# Side-chain swaps in a nanobody against endoribonuclease YbeY

A tyrosine on one helix of endoribonuclease YbeY lay where the binding loops of a designed nanobody converged. Beside it, the site ran across several strands bearing both charged and hydrophobic side chains, then out onto neighboring loops. The target came from a gammaproteobacterium, and the binder was a VHH of 119 residues. Every structure and every change in binding described here came from computation, not from experiment.

Target sequence: MKIAAEIQFASSSQDLPSESDIEDWIRETLCEGGRDRAELTIRVVDEEEITSLNSRYRHCNSPTDVLAFPHQLPGEIETDLLGDVVVCAGVVNEQAIKYQVDRQAHWARIIAHGILHLLGFDHEQPQSTLVMETAESAILSRLGLRHPELHGHAS

Starting nanobody: QVQLVESGGGLVQAGGSLRLSCAASGSSFIYYALGWYRQAPGKQRELVATINIFGSIHYADSVKGRFTISRDNAKNTVYLQMNSLKPEDTAVYYCRHATLGGDGYGGYWGQGTQVTVSS

Modelled complex:
């Protein structure tokens, strides 16, 4: 498995997952997605930066928990570069408190969710939503993490 | 309305060096992911190096340790420093300025500059 992940901590939050935890979550997500070769960036930011990105590239003037930017090229150009995932620390931490979810499990789900989008998963239809959520549940289970929304769905 | 002009290509002996430049006309240079791609005769265009808006750099395995991508935002220019060139590096080199996100087809390509490495 040849994985190159650049993890950028660009947040003032003191409540961040460790680099080694994020690396484990990346590895498990890529394994579930059937990729043994990948390069990607995980950037952890605060609300100002993710709101600016959301406004510029999604035309939404509000913060969000995660943005995924696939590096997709015309089909004749092949690469191991998946793209970028940007995660807002404050939003994710607030969600963990609000939803009464273990912070580690919530971070892992959000990062896995972003990477699954880079791999082409979506949740636009009921069937694709089930596939994506089943993948998220499997990833978290192998990591030994419990997330109420996924465990209820998976059972 | 972005126009990309590559320069710096040419003929060089194996083991030599070249520096490619790609100057962009137009605004908003800092909002693009920048990259170099190459296409040898009869082959598909392949990624050589990229630098995203977050400063993350990716290289193809075949060029790691030999090529360096960099950007100069004041000059609206992206560079590719190519060292220890090999005959298999012979190709037309294209720069690309890509919009961040979406389907990946957005953005602009240059016209290409020929690099020929003789043995």
């Amino acid at each position: 498995m040849k994985i190159a992940a650049e993890i950028q901590f660009a947040s003032s939050s003191q409540d961040l997952p460790s680099e080694s935890d994020i690396e484990d979550w990346i590895r498990e997500t890529l394994c579930e997605g059937g990729r043994d070769r990948a390069e990607l960036t995980i950037r952890v930011v605060d609300e100002e930066e993710i709101t600016s990105l959301n406004s510029r590239y999604r035309h939404c003037n509000s913060p969000t928990d995660v943005l995924a930017f696939p590096h997709q090229l015309p089909g004749e150009i092949e690469t191991d570069l998946l793209g970028d995932v940007v995660v807002c620390a404050g939003v994710v931490n607030e969600q963990a408190i609000k939803y009464q979810v273990d912070r580690q499990a919530h971070w892992a789900r959000i990062i896995a969710h972003g990477i699954l989008h880079l791999l082409g998963f979506d949740h636009e239809q009921p069937q694709s939503t089930l596939v994506m959520e089943t993948a998220e549940s499997a990833i978290l289970s192998r990591l030994g993490l419990r997330h109420p929304e996924l465990h209820g769905h998976a059972s | 309305q972005v126009q990309l002009v590559e320069s710096g290509g040419g003929l060089v002996q194996a083991g030599g060096s070249l520096r490619l430049s790609c100057a962009a006309s137009g605004s908003s240079f800092i909002y693009y992911a920048l990259g170099w791609y190459r296409q040898a005769p009869g082959k598909q265009r392949e990624l050589v190096a990229t630098i995203n808006i977050f400063g993350s750099i990716h290289y193809a395995d075949s060029v790691k340790g030999r090529f360096t991508i960099s950007r100069d935002n004041a000059k609206n220019t992206v560079y590719l420093q190519m060292n220890s060139l090999k005959p298999e590096d012979t190709a037309v080199y294209y720069c690309r300025h890509a919009t961040l996100g979406g389907d990946g087809y957005g953005g602009y390509w240059g016209q290409g500059t020929q690099v020929t490495v003789s043995s």

Residues are numbered sequentially along each chain, not by an antibody convention. In the starting model, the target's Tyr57 met the binder's Tyr31 in CDR1, Ile53 in CDR2 and Leu100 in CDR3. The rest of CDR2 lay across the target's strands, while framework residues reached the loop carrying Leu73 and Ile77. Each candidate was made by one swap in the current lead, the best design up to that point, and was compared with that lead.

## L100F

Replacing the binder's Leu100 with phenylalanine was predicted to strengthen binding. The leucine had rested against the target's Tyr57 and Phe69, and the phenylalanine kept these partners while also reaching Pro70. A broad, flat ring probably suited this patch of aromatic and proline rings better than a branched aliphatic chain did.

CDR1 adjusted as well. The binder's Ile30 settled against the target's Arg56 and Tyr57, and Tyr32 met Phe69, while Tyr31 gave up its packing against Arg56. This candidate became the current lead.

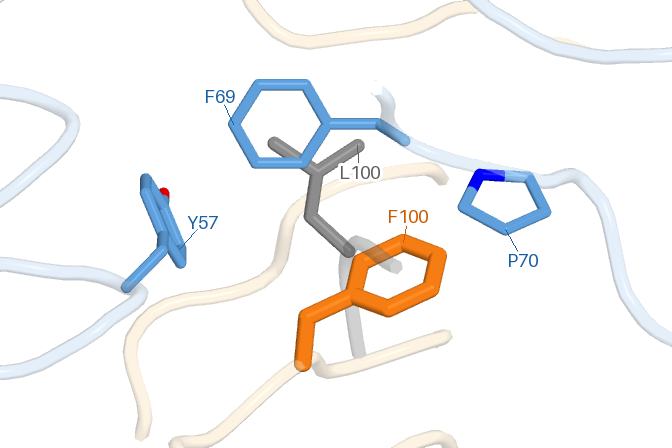
L100F beside the target's Tyr57, Phe69 and Pro70, with the old binder laid onto the new pose; in the close-ups the old side chain is gray, the new one orange and the target's residues blue. The close-ups each come from a single predicted structure, whose polar contacts are dashed; the text goes by what most predictions agree on, which may be fewer bonds.

## N52S

The N52S swap in CDR2 was predicted to be strongly deleterious. The binder's Asn52 had formed a hydrogen bond to Asp84, on a strand of the target, whereas the shorter serine only grazed Asp84 and His71. The nanobody shifted, and Phe100 lost Pro70. A new salt bridge from the binder's Arg96 to the target's Glu76 did not compensate. Serine can donate a hydrogen bond, but here it apparently lacked the reach. Asn52 was retained.

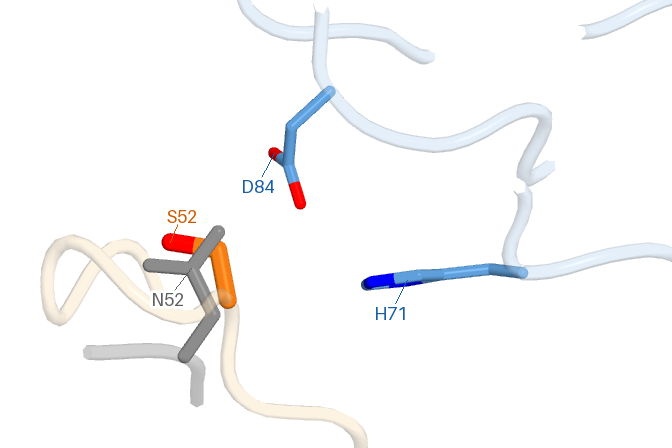
N52S with the target's His71 and Asp84.

## G104R

Arginine in place of the binder's Gly104 was predicted to be neutral. Neither residue made a lasting contact with the target, so the long, charged side chain of this CDR3 variant had no evident partner. Contacts gained elsewhere, including one between the binder's Phe54 and the target's Phe69, brought no clear advantage. The lead kept its glycine.

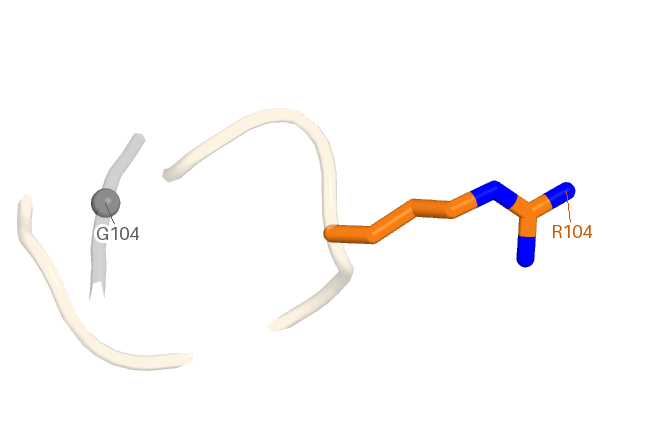
G104R, with the old binder laid onto the new pose and no target residue near enough to be drawn.

## F100W

With F100W, the candidate was about level with the current lead by the score. Tryptophan still lay against the target's Tyr57 and Phe69 but no longer engaged Pro70, and the CDR1 contacts that had arrived with phenylalanine reverted. Its larger ring may have offset those losses. The patch seemed to accept either aromatic residue without rewarding extra bulk, and Phe100 stayed.

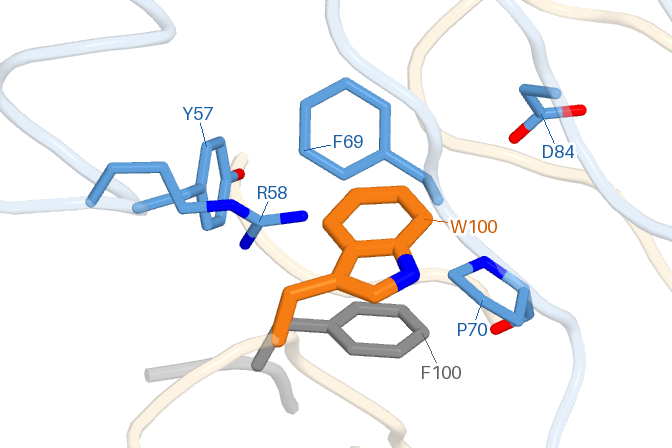
F100W among the target's Tyr57, Arg58, Phe69, Pro70 and Asp84.

## S56N

Predicted binding was essentially unchanged by S56N. The binder's Ser56, in CDR2, had been hydrogen-bonded to Glu6, Gln8 and Thr41 on the target's strands. Asparagine preserved only the bond to Gln8, while the binder's Ala33 and Arg96 picked up contacts with the target's His71. Either the lost bonds contributed little or the gains elsewhere balanced them. The swap was not carried forward.

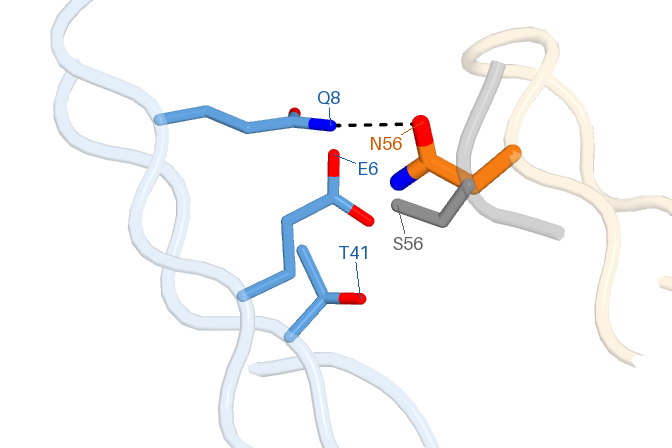
S56N with the target's Glu6, Gln8 and Thr41.

## F54Y

Exchanging the binder's Phe54 for tyrosine was predicted to diminish binding. The phenylalanine had nestled among the target's Arg43, Leu53, Asp84 and Val86, with its backbone hydrogen-bonded to Gln8. Tyrosine stayed against Arg43 and found a hydrogen bond to Glu49, but it lost the other contacts and the pose moved. Accommodating the hydroxyl probably drew the ring away from the hydrophobic surface of Leu53 and Val86. The lead kept Phe54.

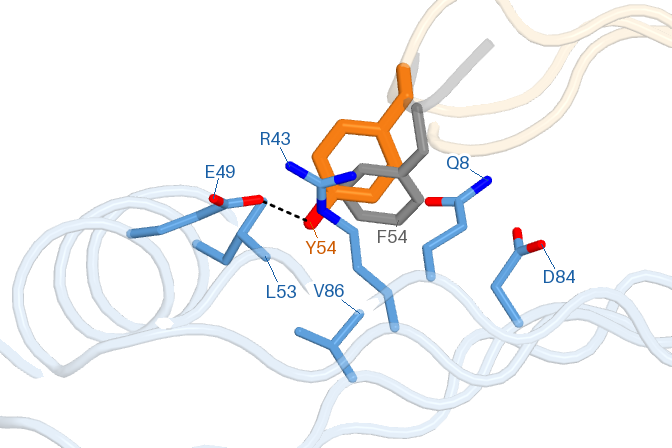
F54Y surrounded by the target's Gln8, Arg43, Glu49, Leu53, Asp84 and Val86.

## Y32F

The Y32F candidate was inferior by the score. In the current lead, the binder's Tyr32 leaned on the target's Tyr57 and Phe69 and formed a hydrogen bond to Asp84. Phenylalanine could not make that bond and kept only a glancing contact with Tyr57, which the binder's Ile30 also lost. The hydroxyl therefore seemed to hold the ring in place as well as satisfy the carboxylate. Tyr32 remained.

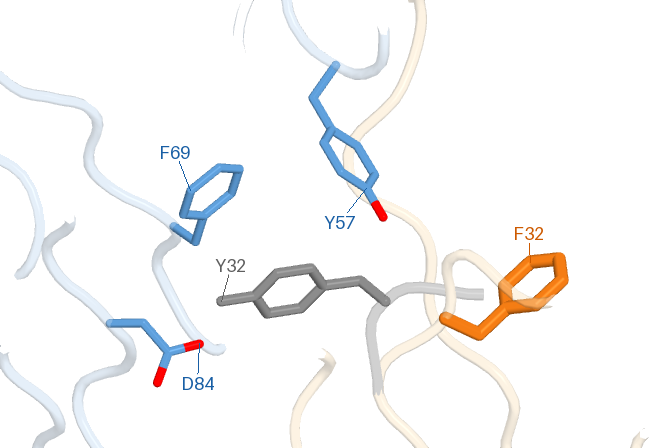
Y32F with the target's Tyr57, Phe69 and Asp84.

## F54I

Isoleucine at the binder's position 54 was predicted to weaken binding greatly. It touched the target's Thr41, Arg43 and Asp84, but the contacts of Phe54 with Leu53 and Val86 were gone, as was the backbone bond to Gln8. The pose again shifted. Hydrophobicity alone was evidently insufficient, probably because a short, branched side chain could not fill the space occupied by a flat ring. The lead was unchanged.

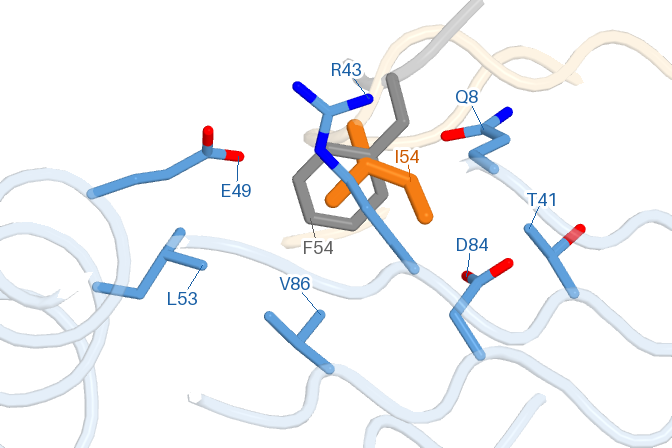
F54I among the target's Gln8, Thr41, Arg43, Glu49, Leu53, Asp84 and Val86.

## F54D

For F54D, the prediction was a large loss of binding. The complex could not be modelled with confidence, so no new contacts could be assigned. Although the target's Arg43 offered a possible partner, aspartate would have removed the ring from Leu53 and Val86 and put a negative charge near Asp84. That chemistry was a plausible cause, but no reliable structure supported it. Phe54 was kept.

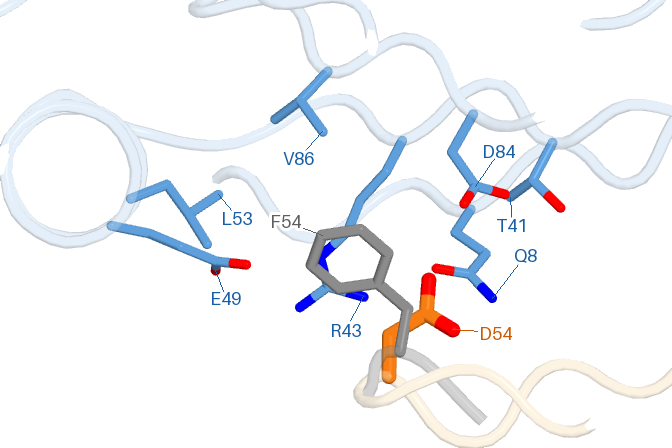
F54D laid onto the earlier design's pose, with the target's Gln8, Thr41, Arg43, Glu49, Leu53, Asp84 and Val86.

## A33Y

The A33Y swap in CDR1 was predicted to boost binding. The binder's Ala33 had made no steady contact with the target. Tyrosine reached far enough to lie against His71 and to form hydrogen bonds with the backbone of Phe69 and Asp84, although the binder's Phe54 lost its touch on Asp84. The likely benefit was that one side chain both filled unused space and brought a hydroxyl to the target's main chain. The current lead became A33Y/L100F.

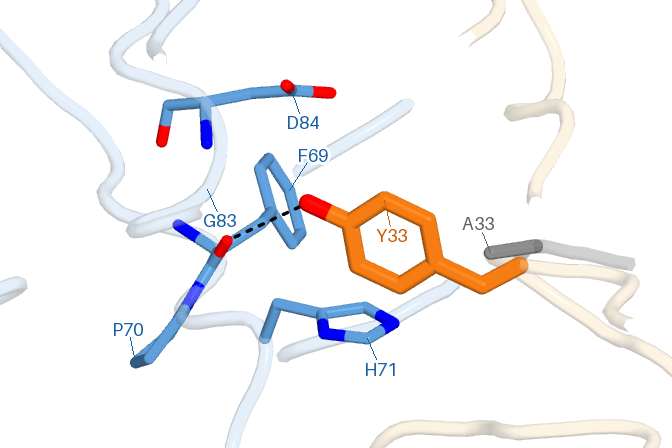
A33Y with the target's Phe69, Pro70, His71, Gly83 and Asp84.

## Y105S

Shortening the binder's Tyr105 to serine was predicted to have little effect. In the current lead, this CDR3 tyrosine lay against the target's Gln72 and was hydrogen-bonded to its backbone. Serine made no persistent contact, and nothing was gained elsewhere, so the contacts did not explain why the loss was tolerated. With no advantage from the swap, Tyr105 stayed.

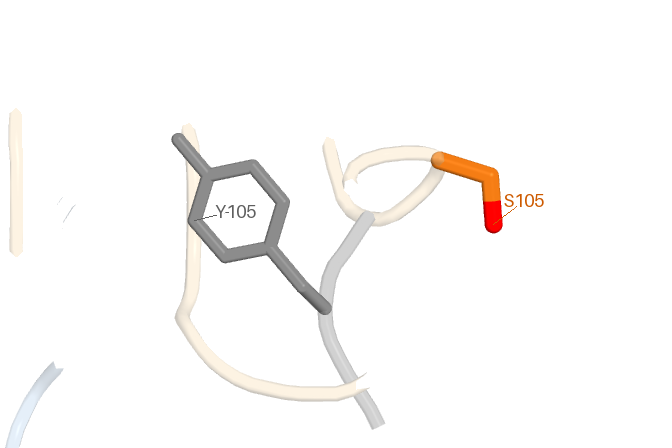
Y105S, with the old binder laid onto the new pose and no target residue within drawing range.

## N52A

By the score, N52A was far inferior to the current lead. Alanine had no polar group to replace the hydrogen bond from the binder's Asn52 to the target's Asp84, and it scarcely reached that residue. The binder's Phe54 regained contact with Asp84, but a phenyl ring could not supply the missing bond. Together with the serine result, this suggested that a small side chain left the carboxylate poorly partnered. Asn52 was kept.

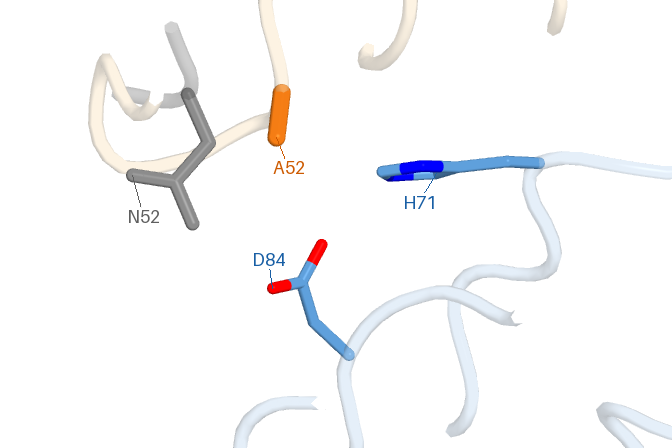
N52A with the target's His71 and Asp84.

## Y33T

Threonine in place of the binder's Tyr33 was predicted to be deleterious. It only brushed the target's His71 and made none of the tyrosine's bonds to the backbone. The neighboring Tyr32 also lost its hold on the target's Tyr57, Phe69 and Asp84, which new contacts from Tyr31 to the target's Arg56 did not offset. A hydroxyl at position 33 seemed useful only on a side chain long enough to deliver it. The lead retained Tyr33.

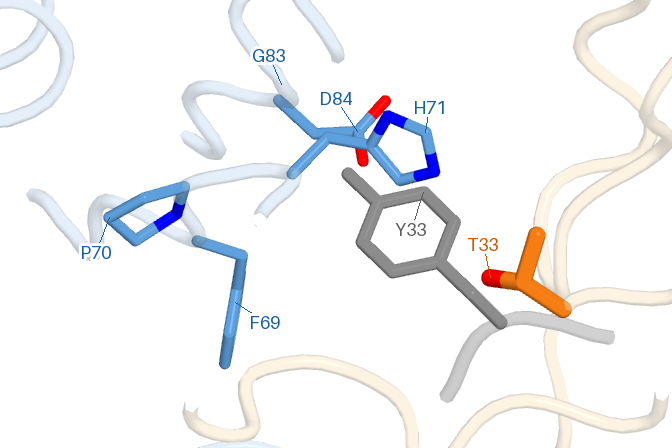
Y33T with the target's Phe69, Pro70, His71, Gly83 and Asp84.

## G101D

Introducing aspartate at the binder's Gly101 was predicted to be beneficial. The glycine had made only marginal contact with the target's Tyr57 and His59, whereas aspartate formed a hydrogen bond to His59. Next to it, the backbone of the binder's Gly102 gained hydrogen bonds to the backbone of Tyr57 and to Arg58. The carboxylate may have tethered this stretch of CDR3 against the end of the target's helix, and replacing glycine may also have stiffened it. The current lead became A33Y/L100F/G101D.

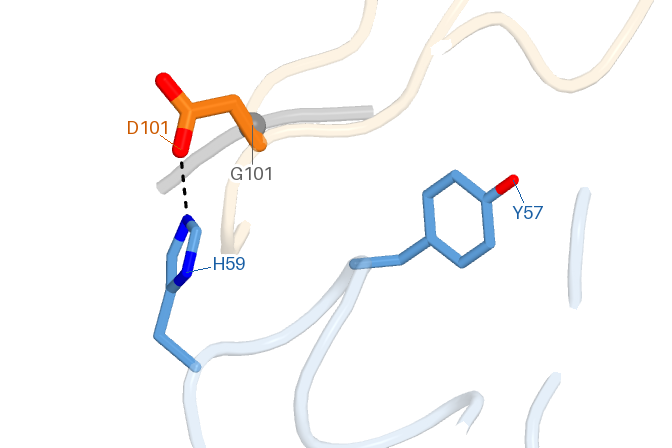
G101D beside the target's Tyr57 and His59.

## Y105S revisited

Made in the lead that now carried Asp101, Y105S was predicted to weaken binding. The tyrosine's packing and hydrogen bond at the target's Gln72 gave way to a faint touch from serine. This time other contacts went too: the binder's Gly102 lost its bond to Arg58, Phe54 left Val86, and Asp61 lost its salt bridge to Arg37. Tyr33 engaged the target's Asp84 more closely, but not enough to compensate.

The same swap had been neutral before G101D, so its cost appeared to depend on the surrounding loop. Tyr105 may have helped to support the new CDR3 arrangement, and it was retained.

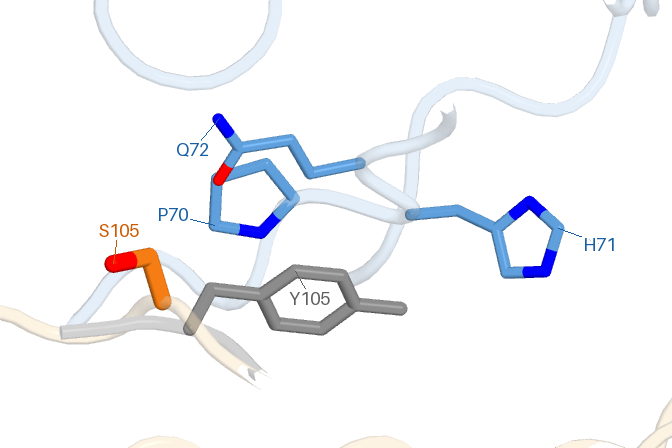
Y105S with the target's Pro70, His71 and Gln72.

## S56K

The S56K candidate was inferior by the score. The binder's Ser56, by now hydrogen-bonded only to the target's Gln8, gave way to a lysine that lay along Glu6 and formed a salt bridge with it. CDR1 rearranged around the target's Arg56 and Tyr57, and the binder's Tyr37 lost a hydrogen bond to His71. Serine and asparagine had both bonded to Gln8, so a compact polar residue may have fitted better than a long, charged one. The lead kept Ser56.

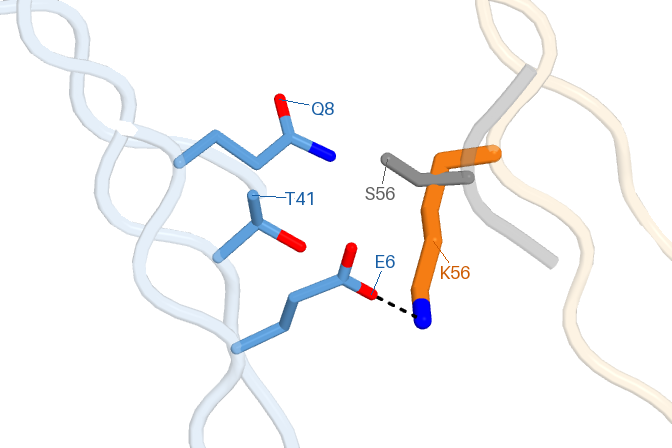
S56K with the target's Glu6, Gln8 and Thr41.

## N52H

Histidine at the binder's position 52 was predicted to diminish binding sharply. Like asparagine, it formed a hydrogen bond to the target's Asp84, but the nanobody moved. The binder's Tyr32 left Asp84 for Pro70, and Tyr31 lost its backbone bond to Tyr57. Keeping the hydrogen bond was thus not sufficient. The position seemed to require asparagine's size and geometry, since serine and alanine fell short and the bulkier imidazole disturbed its neighbors. Asn52 remained.

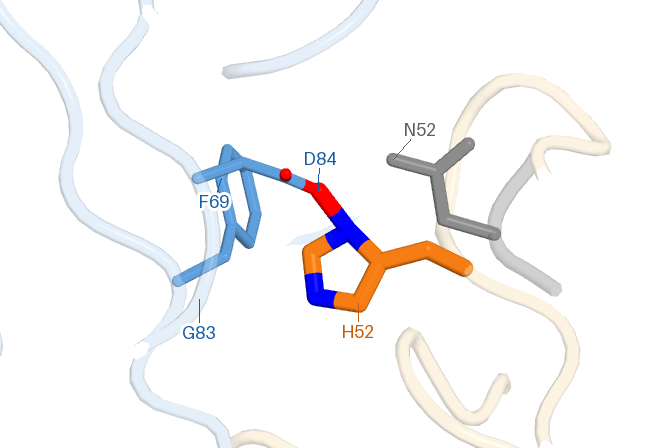
N52H with the target's Phe69, Gly83 and Asp84.

## F100Q

The F100Q swap was predicted to be highly deleterious. Glutamine still touched the target's Phe69, bonded to the backbone of Pro70, and used its own backbone to bond to Arg58. However, it gave up the phenylalanine's packing against Tyr57 and Pro70. Leucine, phenylalanine and tryptophan had all spanned Tyr57 and Phe69, suggesting that nonpolar cover mattered more here than added hydrogen bonds. The lead kept Phe100.

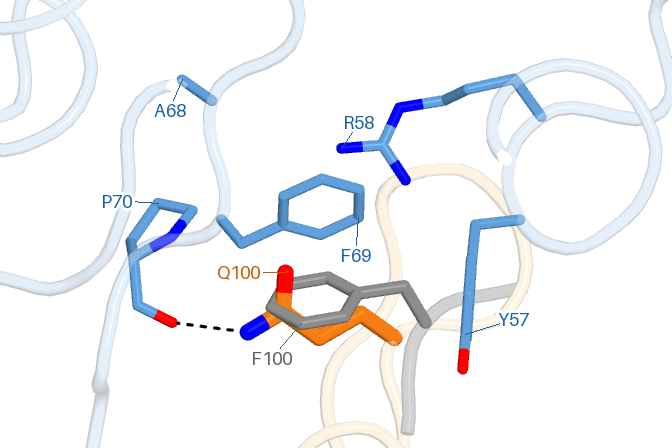
F100Q among the target's Tyr57, Arg58, Ala68, Phe69 and Pro70.

## The resulting design

The best design overall was A33Y/L100F/G101D. It was far superior to the starting nanobody by the score, and its interface was predicted with confidence.

Final nanobody: QVQLVESGGGLVQAGGSLRLSCAASGSSFIYYYLGWYRQAPGKQRELVATINIFGSIHYADSVKGRFTISRDNAKNTVYLQMNSLKPEDTAVYYCRHATFDGDGYGGYWGQGTQVTVSS

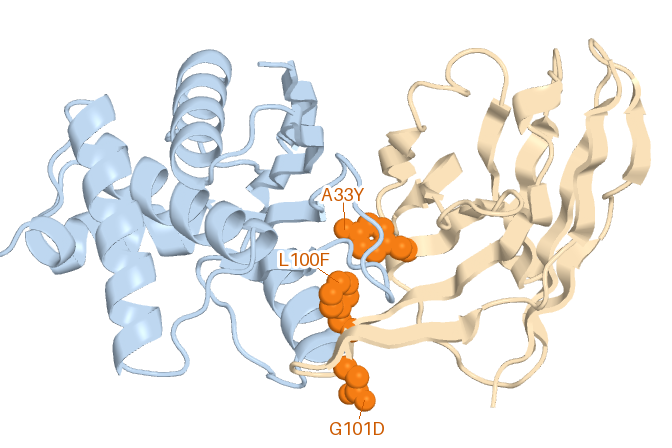
The whole final complex, with the target in pale blue, the binder in pale orange and the side chains that differ from the start as orange spheres.

## What the predictions favored

The modelled interface rested on aromatic packing combined with well-placed hydrogen bonds. The target's Tyr57 and Phe69 favored an aromatic ring at binder position 100, with tryptophan no better than phenylalanine. The surface formed by Arg43, Leu53 and Val86 favored phenylalanine at position 54. The target's Asp84 was best served by the binder's Asn52 and Tyr32, while Tyr33 reached His71 and the nearby backbone.

Toward the edges, the predictions favored aspartate at binder position 101 for the target's His59, tyrosine at 105 once that aspartate was present, and a compact polar residue at 56 for Gln8. Arginine at 104 offered nothing.

The changes to avoid were shrinking or enlarging Asn52, replacing Phe54, removing the hydroxyl of Tyr32, shortening Tyr33, and placing glutamine at 100 or lysine at 56. A new hydrogen bond or salt bridge was not predicted to help when it came at the expense of the existing fit.